# Interface edits in a minibinder against the UPF0102 protein A3J42_04385

The starting design is a 70-residue helical minibinder that lays its first helix across the bacterial UPF0102 protein A3J42_04385. Effects on binding are assessed by computer, so structures and outcomes alike are predictions, not measurements.

Target: MTDRKSLGRKGEDIACKALKRDRYKIVEKNYRCRQGEIDIIAEDKGKVLCFVEVKAKSSTGFGLPEEAVTRRKQSKIQAAAFSYIESKGLKSRAMRFDVVSVDLVSLVSRIIKNAFDADM

Starting design: DEEELEREQAFLQMKMIVLRFKRERGEVDRAAYRRLMDRFVREYEALRKKGGDYASPAVRELVERYLAAR

Folding the sequences together gives this model.
């Protein structure tokens, strides 16, 4: 078995390809700050700034992909998103939190738009 | 724990900034903006008292201007 960092990079690469096929533009990958991190920052249709969490699984079981992001992880992503927009000058724009679910066995991916905080 | 309180403040700051952006884009009216911002400011003040002040300068300015204009 390869290490977790190698599997994480593979999942992120697959997610980036899926996002590009769905016409997102990748802005930045692996943004980190003291409070948390964001796997991918992208623009959807040139209008919406999306903070994307990649959930990669190597499980062979059937069942729905786990697409839910825990409240603790949401908190970290939300804090990192704030750090990001602050670093860019707090420009007014539409924002969204998305998830890309990746099955590392089948290489199938799914984009879940507005995965959390849709009513924010 | 102190890290959790800091992240809670960051999330609340994010909500205030997003709400201001929505107001600027006309996605929320003045009454809804006032109602939600009043709630967020109260929650922010409560969090500051519990775990210290982690506000960014921009959010501190936003809160000060909001309270002065209210």
């Amino acid at each position: 078995m390869t290490d977790r960092k190698s599997l994480g990079r593979k999942g992120e690469d697959i997610a980036c390809k899926a996002l590009k096929r769905d016409r997102y533009k990748i802005v930045e990958k692996n943004y980190r700050c003291r409070q948390g991190e964001i796997d991918i920052i992208a623009e959807d249709k040139g209008k919406v700034l999306c903070f994307v969490e990649v959930k990669a699984k190597s499980s062979t079981g059937f069942g729905l992909p786990e697409e839910a992001v825990t409240r603790r992880k949401q908190s970290k992503i939300q804090a990192a998103a704030f750090s990001y927009i602050e670093s860019k000058g707090l420009k007014s724009r539409a924002m969204r939190f998305d998830v890309v679910s990746v099955d590392l066995v089948s290489l199938v991916s799914r984009i879940i738009k507005n995965a959390f905080d849709a009513d924010m | 724990d102190e890290e959790e309180l800091e992240r809670e403040q960051a999330f609340l700051q994010m909500k205030m900034i997003v709400l201001r952006f929505k107001r600027e884009r006309g996605e929320v009216d003045r009454a809804a903006y006032r109602r939600l911002m009043d709630r967020f400011v109260r929650e922010y003040e409560a969090l500051r008292k519990k775990g210290g002040d982690y506000a960014s300068p921009a959010v501190r300015e936003l809160v000060e201007r909001y309270l002065a204009a209210r």

Early in binder helix 1, Glu6 forms a salt bridge with target Arg34. Midway along, binder Met14 rests on Ala81, Phe82 and Ile85 of a target helix. The far end meets the target's Leu90 loop and its C-terminal Met120, while binder Ser56 and Val59 also cover target Phe82. Each edit is made on, and compared with, the best design so far.

## Helix 1 beside the target's loops

Consider p.Phe21Gln, which replaces a ring lying against target Leu90, Lys91, Ser92 and Met95. It hurts predicted binding. No reliable pose emerges, but a polar amide probably suits the leucine and methionine less well.

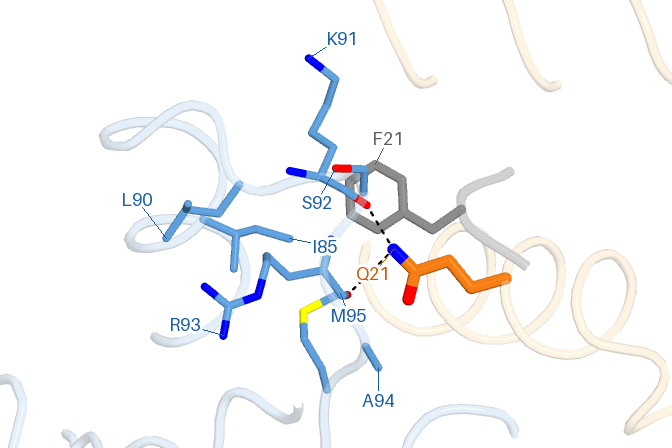
Binder p.Phe21Gln, with the old side chain gray, the new one orange, and target residues including Leu90 and Met95 blue. Dashes in these pictures mark polar contacts in a single prediction; only those that persist from model to model count as bonds in the text.

Binder Arg20 only grazes target Leu90. With p.Arg20Ala, the binder is predicted to grip far worse. Its placement becomes uncertain, and so slight a contact does not explain the loss.

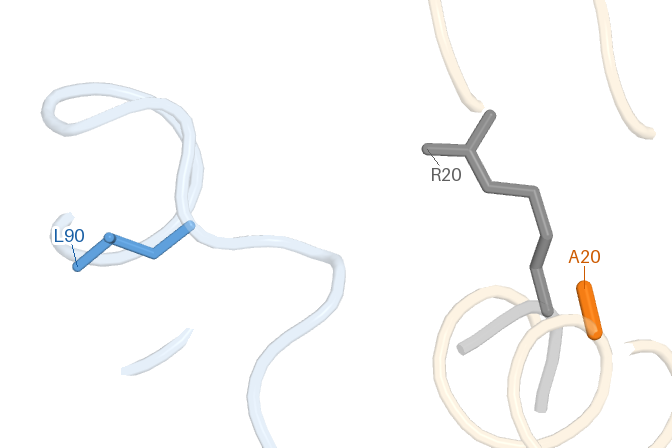
Binder p.Arg20Ala beside target Leu90.

The edit p.Val18Ile adds one carbon to a side chain resting on target Met120. Predicted affinity is reduced. Ile18 meets target Ala118 instead, and binder Ile17 loses target Leu90. Binder Lys22 trades its hydrogen bond to the target's Met120 backbone for a salt bridge with target Asp119. The larger branched residue may nudge the target's tail into a poorer fit.

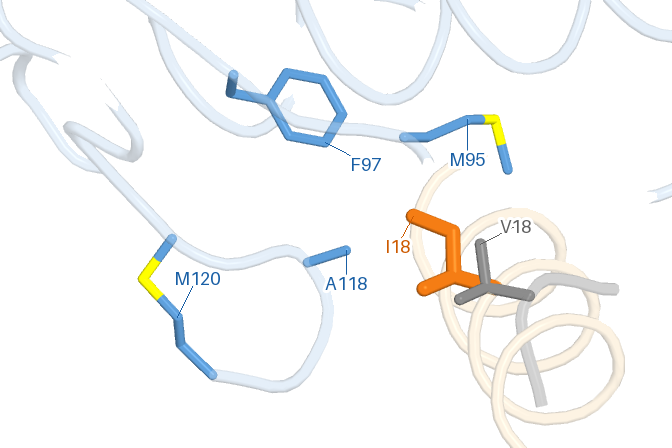
Binder p.Val18Ile with target Met95, Phe97, Ala118 and Met120.

Next is p.Phe21Leu, which puts a smaller hydrophobic residue where the ring meets the target's Leu90 loop and Met95. It greatly hurts modelled binding, and the binder cannot be placed reliably. Hydrophobicity alone seems insufficient without the ring's broad, flat face.

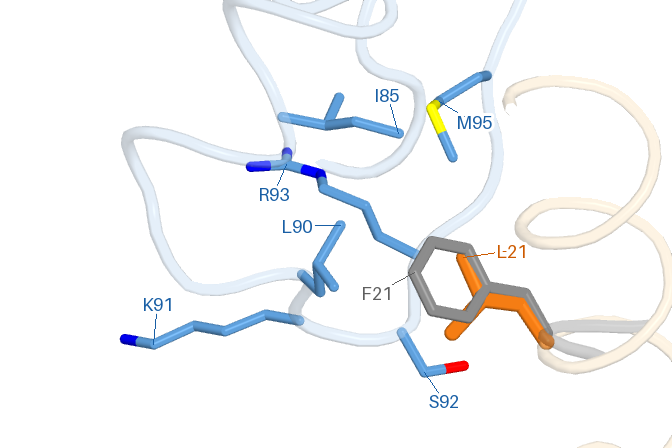
Binder p.Phe21Leu, overlaid on the earlier pose, with target Ile85, Leu90 and Met95.

The edit p.Phe21Arg brings a positive charge to that same patch. With it, the computed grip is far worse. No dependable pose results; a flexible, charged side chain is probably costly to bury here.

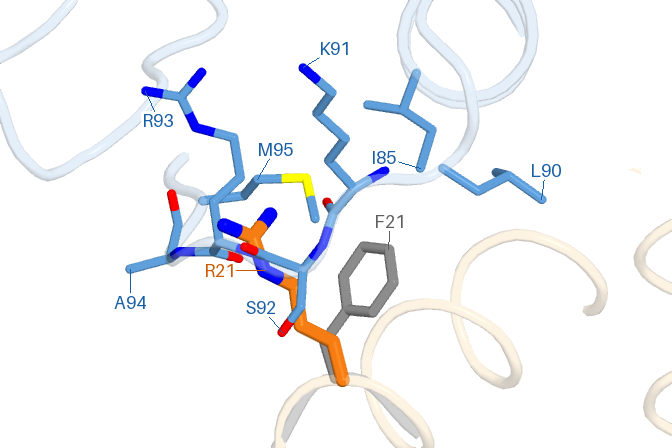
Binder p.Phe21Arg, overlaid on the earlier pose, with target Leu90 through Met95.

## The target's C-terminal tail

The starting design remains the best design so far. Consider p.Lys15Leu, which removes the charge from a helix 1 position lying against target Met120. It greatly hurts predicted binding. The new contacts are uncertain, but the lysine apparently offers more than a nonpolar surface for methionine.

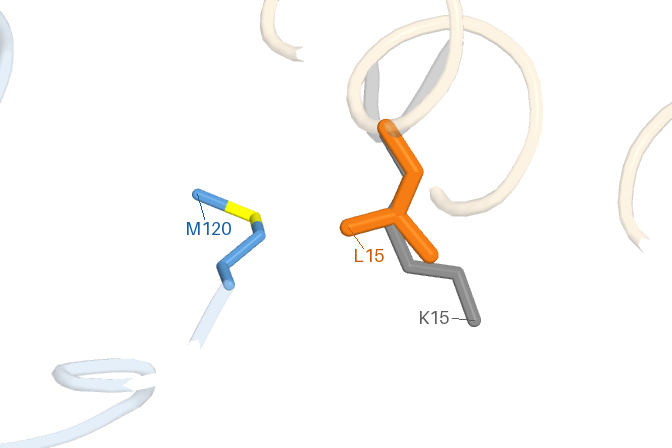
Binder p.Lys15Leu, overlaid on the earlier pose, with target Met120.

The edit p.Lys15Glu reverses the charge at this Met120 contact. With it, the binder is expected to grip far worse. There is no trustworthy pose, although repulsion from Asp117 and Asp119 in the target's tail is plausible.

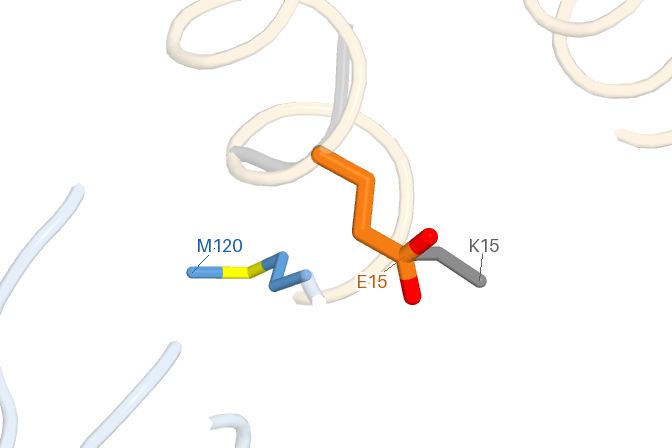
Binder p.Lys15Glu, overlaid on the earlier pose, with target Met120.

In p.Lys15Val, a short, branched residue replaces the same lysine. Modelled affinity is sharply reduced, and the binding geometry is unresolved. Loss of reach, positive charge or both may be responsible.

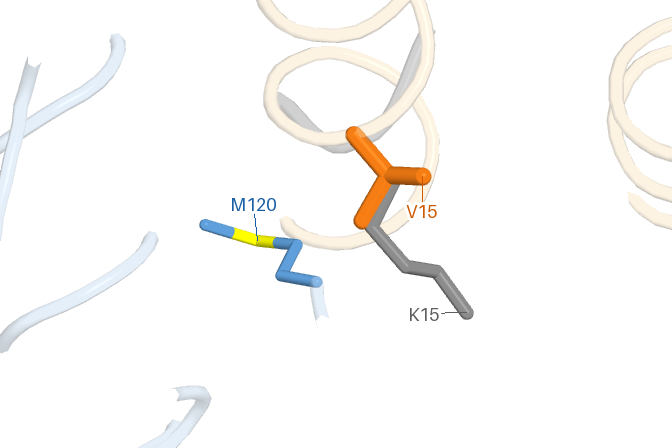
Binder p.Lys15Val, overlaid on the earlier pose, with target Met120.

Two helical turns along, p.Lys22Ile replaces a lysine that leans on target Met120 and hydrogen-bonds to its backbone. It greatly hurts computed binding. No clear pose is found, possibly because isoleucine's side chain cannot supply that polar anchor.

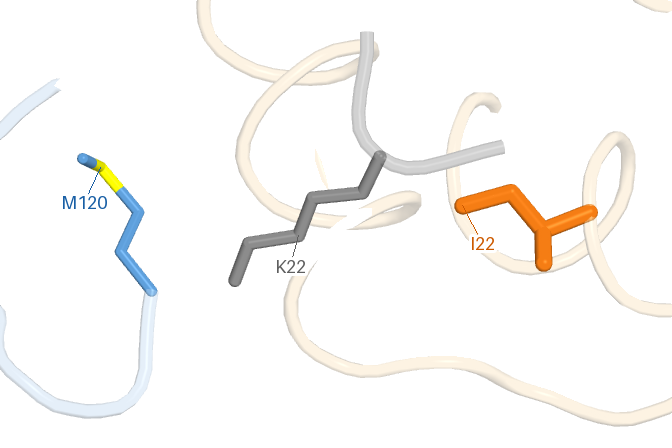
Binder p.Lys22Ile, overlaid on the earlier pose, with target Met120.

## The target helix at Lys76 and Phe82

Binder Arg7, early in helix 1, touches target Gln35 and Lys76 and lies near the like-charged target Arg72. With p.Arg7Lys, the predicted grip is far worse, and the pose is uncertain. Since the charge is preserved, arginine's length or flat guanidinium group may be what matters.

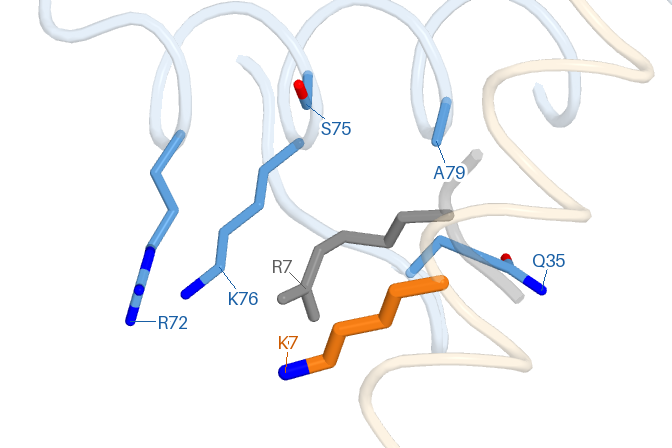
Binder p.Arg7Lys with target Gln35, Arg72 and Lys76.

The edit p.Gln13Val shortens a helix 1 residue lying against target Phe82. Expected affinity is much reduced. The new contacts cannot be assigned, but valine may fall short of the ring, and it generally favors helices less than glutamine does.

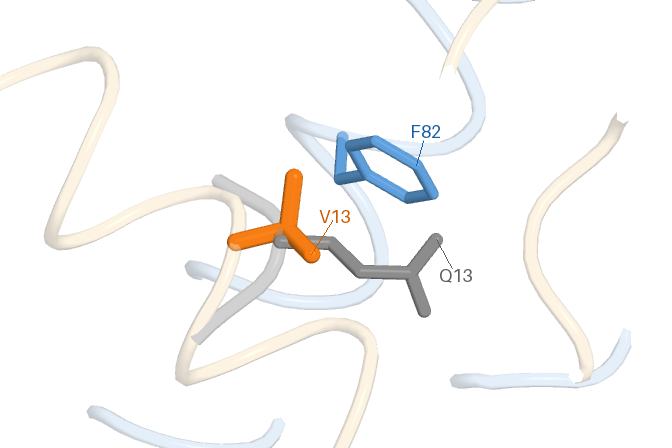
Binder p.Gln13Val beside target Phe82.

## Around target Asp117 and Met120

Still on the starting design, p.Lys15Ile places a branched hydrophobic residue where lysine meets target Met120. It greatly hurts predicted binding and leaves no reliable pose. Like leucine, glutamate and valine, isoleucine lacks the long, positively charged side chain that probably suits the acidic tail.

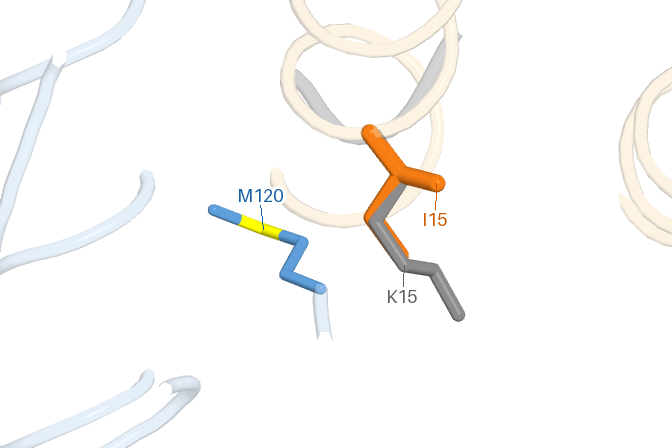
Binder p.Lys15Ile, overlaid on the earlier pose, with target Met120.

The edit p.Lys22Tyr substitutes a hydroxyl-bearing ring for the lysine bonded to the target's Met120 backbone. With it, the modelled grip is far worse. The placement is unclear, but a hydrogen-bond donor on a bulky, neutral ring seems a poor substitute for a flexible amine.

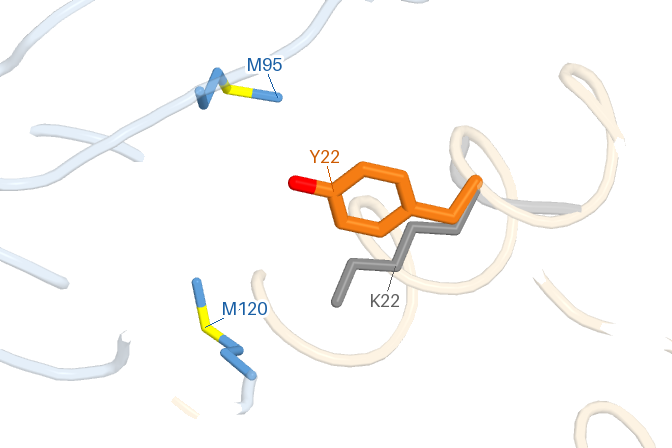
Binder p.Lys22Tyr, overlaid on the earlier pose, with target Met95 and Met120.

In p.Lys22Phe, a wholly nonpolar ring replaces that lysine at target Met120. Computed affinity is sharply reduced, again without a dependable pose. All three replacements remove the positive charge, suggesting that it matters here too.

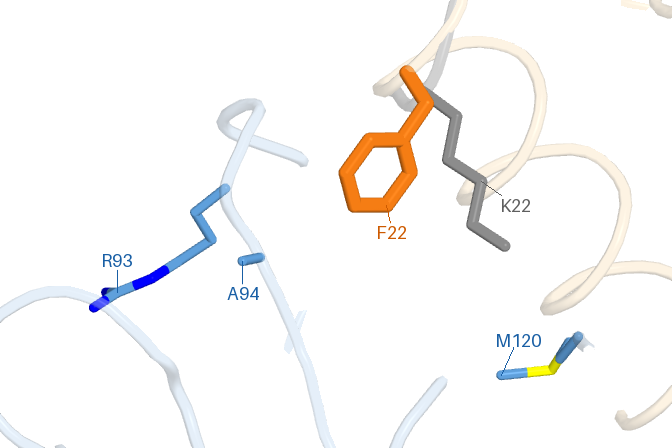
Binder p.Lys22Phe, overlaid on the earlier pose, with target Arg93, Ala94 and Met120.

Now consider p.Phe11Ala, which removes a helix 1 ring resting on target Gln78 and Asp117. It greatly helps predicted binding and is carried forward. Ala11 touches target Ser75 and Gln78, while binder Met14 gains target Phe51, Gln78 and Phe97. Binder Ile17 and Phe21 lose their packing against target Leu90, as does binder Val18 against target Met120. The ring may have propped the helix away from the target, so that removing it lets Met14 reach the aromatic residues of the target's strands.

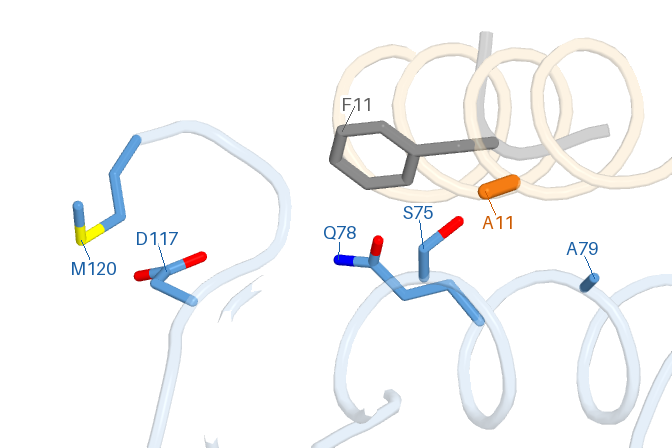
Binder p.Phe11Ala with target Ser75, Gln78 and Asp117.

## Around target Leu90 and Met95

In the best design so far, which now carries Ala11, Ala58 of helix 3 just brushes target Leu90. With p.Ala58Phe added, the binder is predicted to grip far worse, and the edit is dropped. Phe58 meets target Lys91, and binder Phe21 gains target Arg93. However, binder Glu6 loses a hydrogen bond to target Gln35, and binder Phe40 loses contact with target Asp119. The added bulk may tilt the binder at the expense of distant contacts.

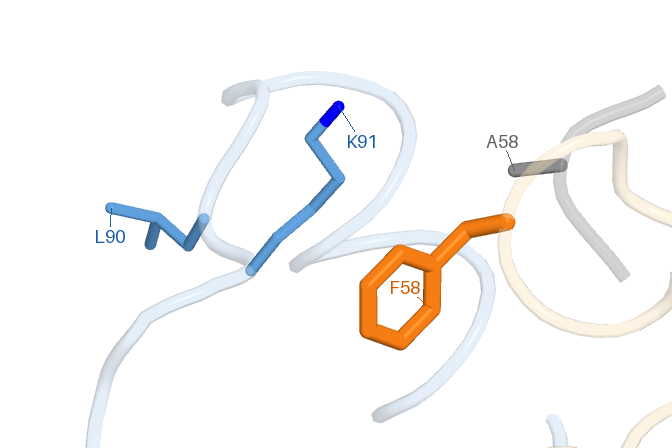
Binder p.Ala58Phe with target Leu90 and Lys91.

Also on the Ala11 design, p.Val18Met lengthens a helix 1 residue that now only skims target Met95 and Ala118. Predicted affinity is improved, and the edit is kept. Met18 settles against target Met95 and Phe97, and binder Arg25 regains a hydrogen bond to the backbone of target Arg93. A long, unbranched side chain probably reaches strand residues that valine cannot. Isoleucine was tried only with Phe11 present, so the two replacements are not directly comparable.

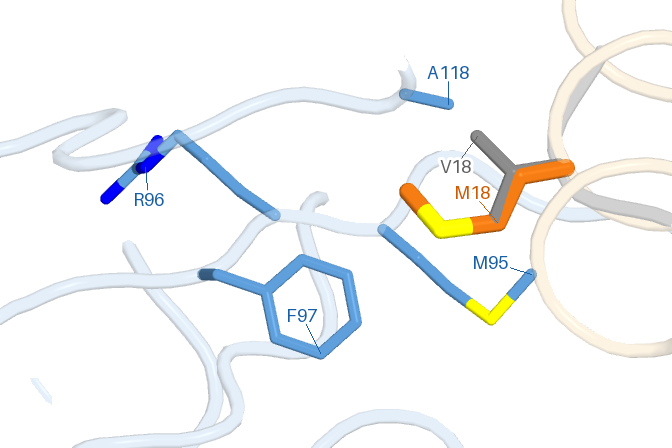
Binder p.Val18Met with target Met95, Phe97 and Ala118.

## The whole interface

The best design overall is p.Phe11Ala/p.Val18Met. Its interface is modelled with confidence, and its predicted binding is far better than that of the starting design.

Final design: DEEELEREQAALQMKMIMLRFKRERGEVDRAAYRRLMDRFVREYEALRKKGGDYASPAVRELVERYLAAR

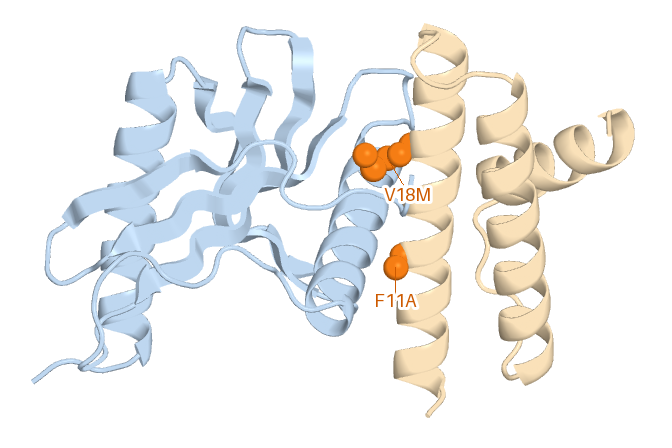
The final complex, with the target pale blue, the binder pale orange, and the side chains from p.Phe11Ala/p.Val18Met as orange spheres.

The predictions favor a helix with a close-fitting hydrophobic center. Alanine at binder position 11 appears to make room, and methionines at 14 and 18 reach target Met95 and Phe97, with Met14 also meeting target Phe51. Phenylalanine is preferred at 21, against the target's Leu90 loop, while binder Gln13, Ile17, Ser56 and Val59 surround target Phe82.

Around this center, the predictions favor long, charged side chains. Binder Glu6 pairs with target Arg34, and binder Arg7 lies on target Gln35 and Lys76. Binder Lys15 and Lys22 face the acidic tail, where in the final design they respectively touch target Ala118 and form a salt bridge with target Asp117. Binder Arg20 is also preferred, for reasons its contacts do not reveal. The predictions argue against bulky rings at 11 or 58, valine at 13, lysine at 7, and removing either the ring at 21 or the positive charge at 15 or 22.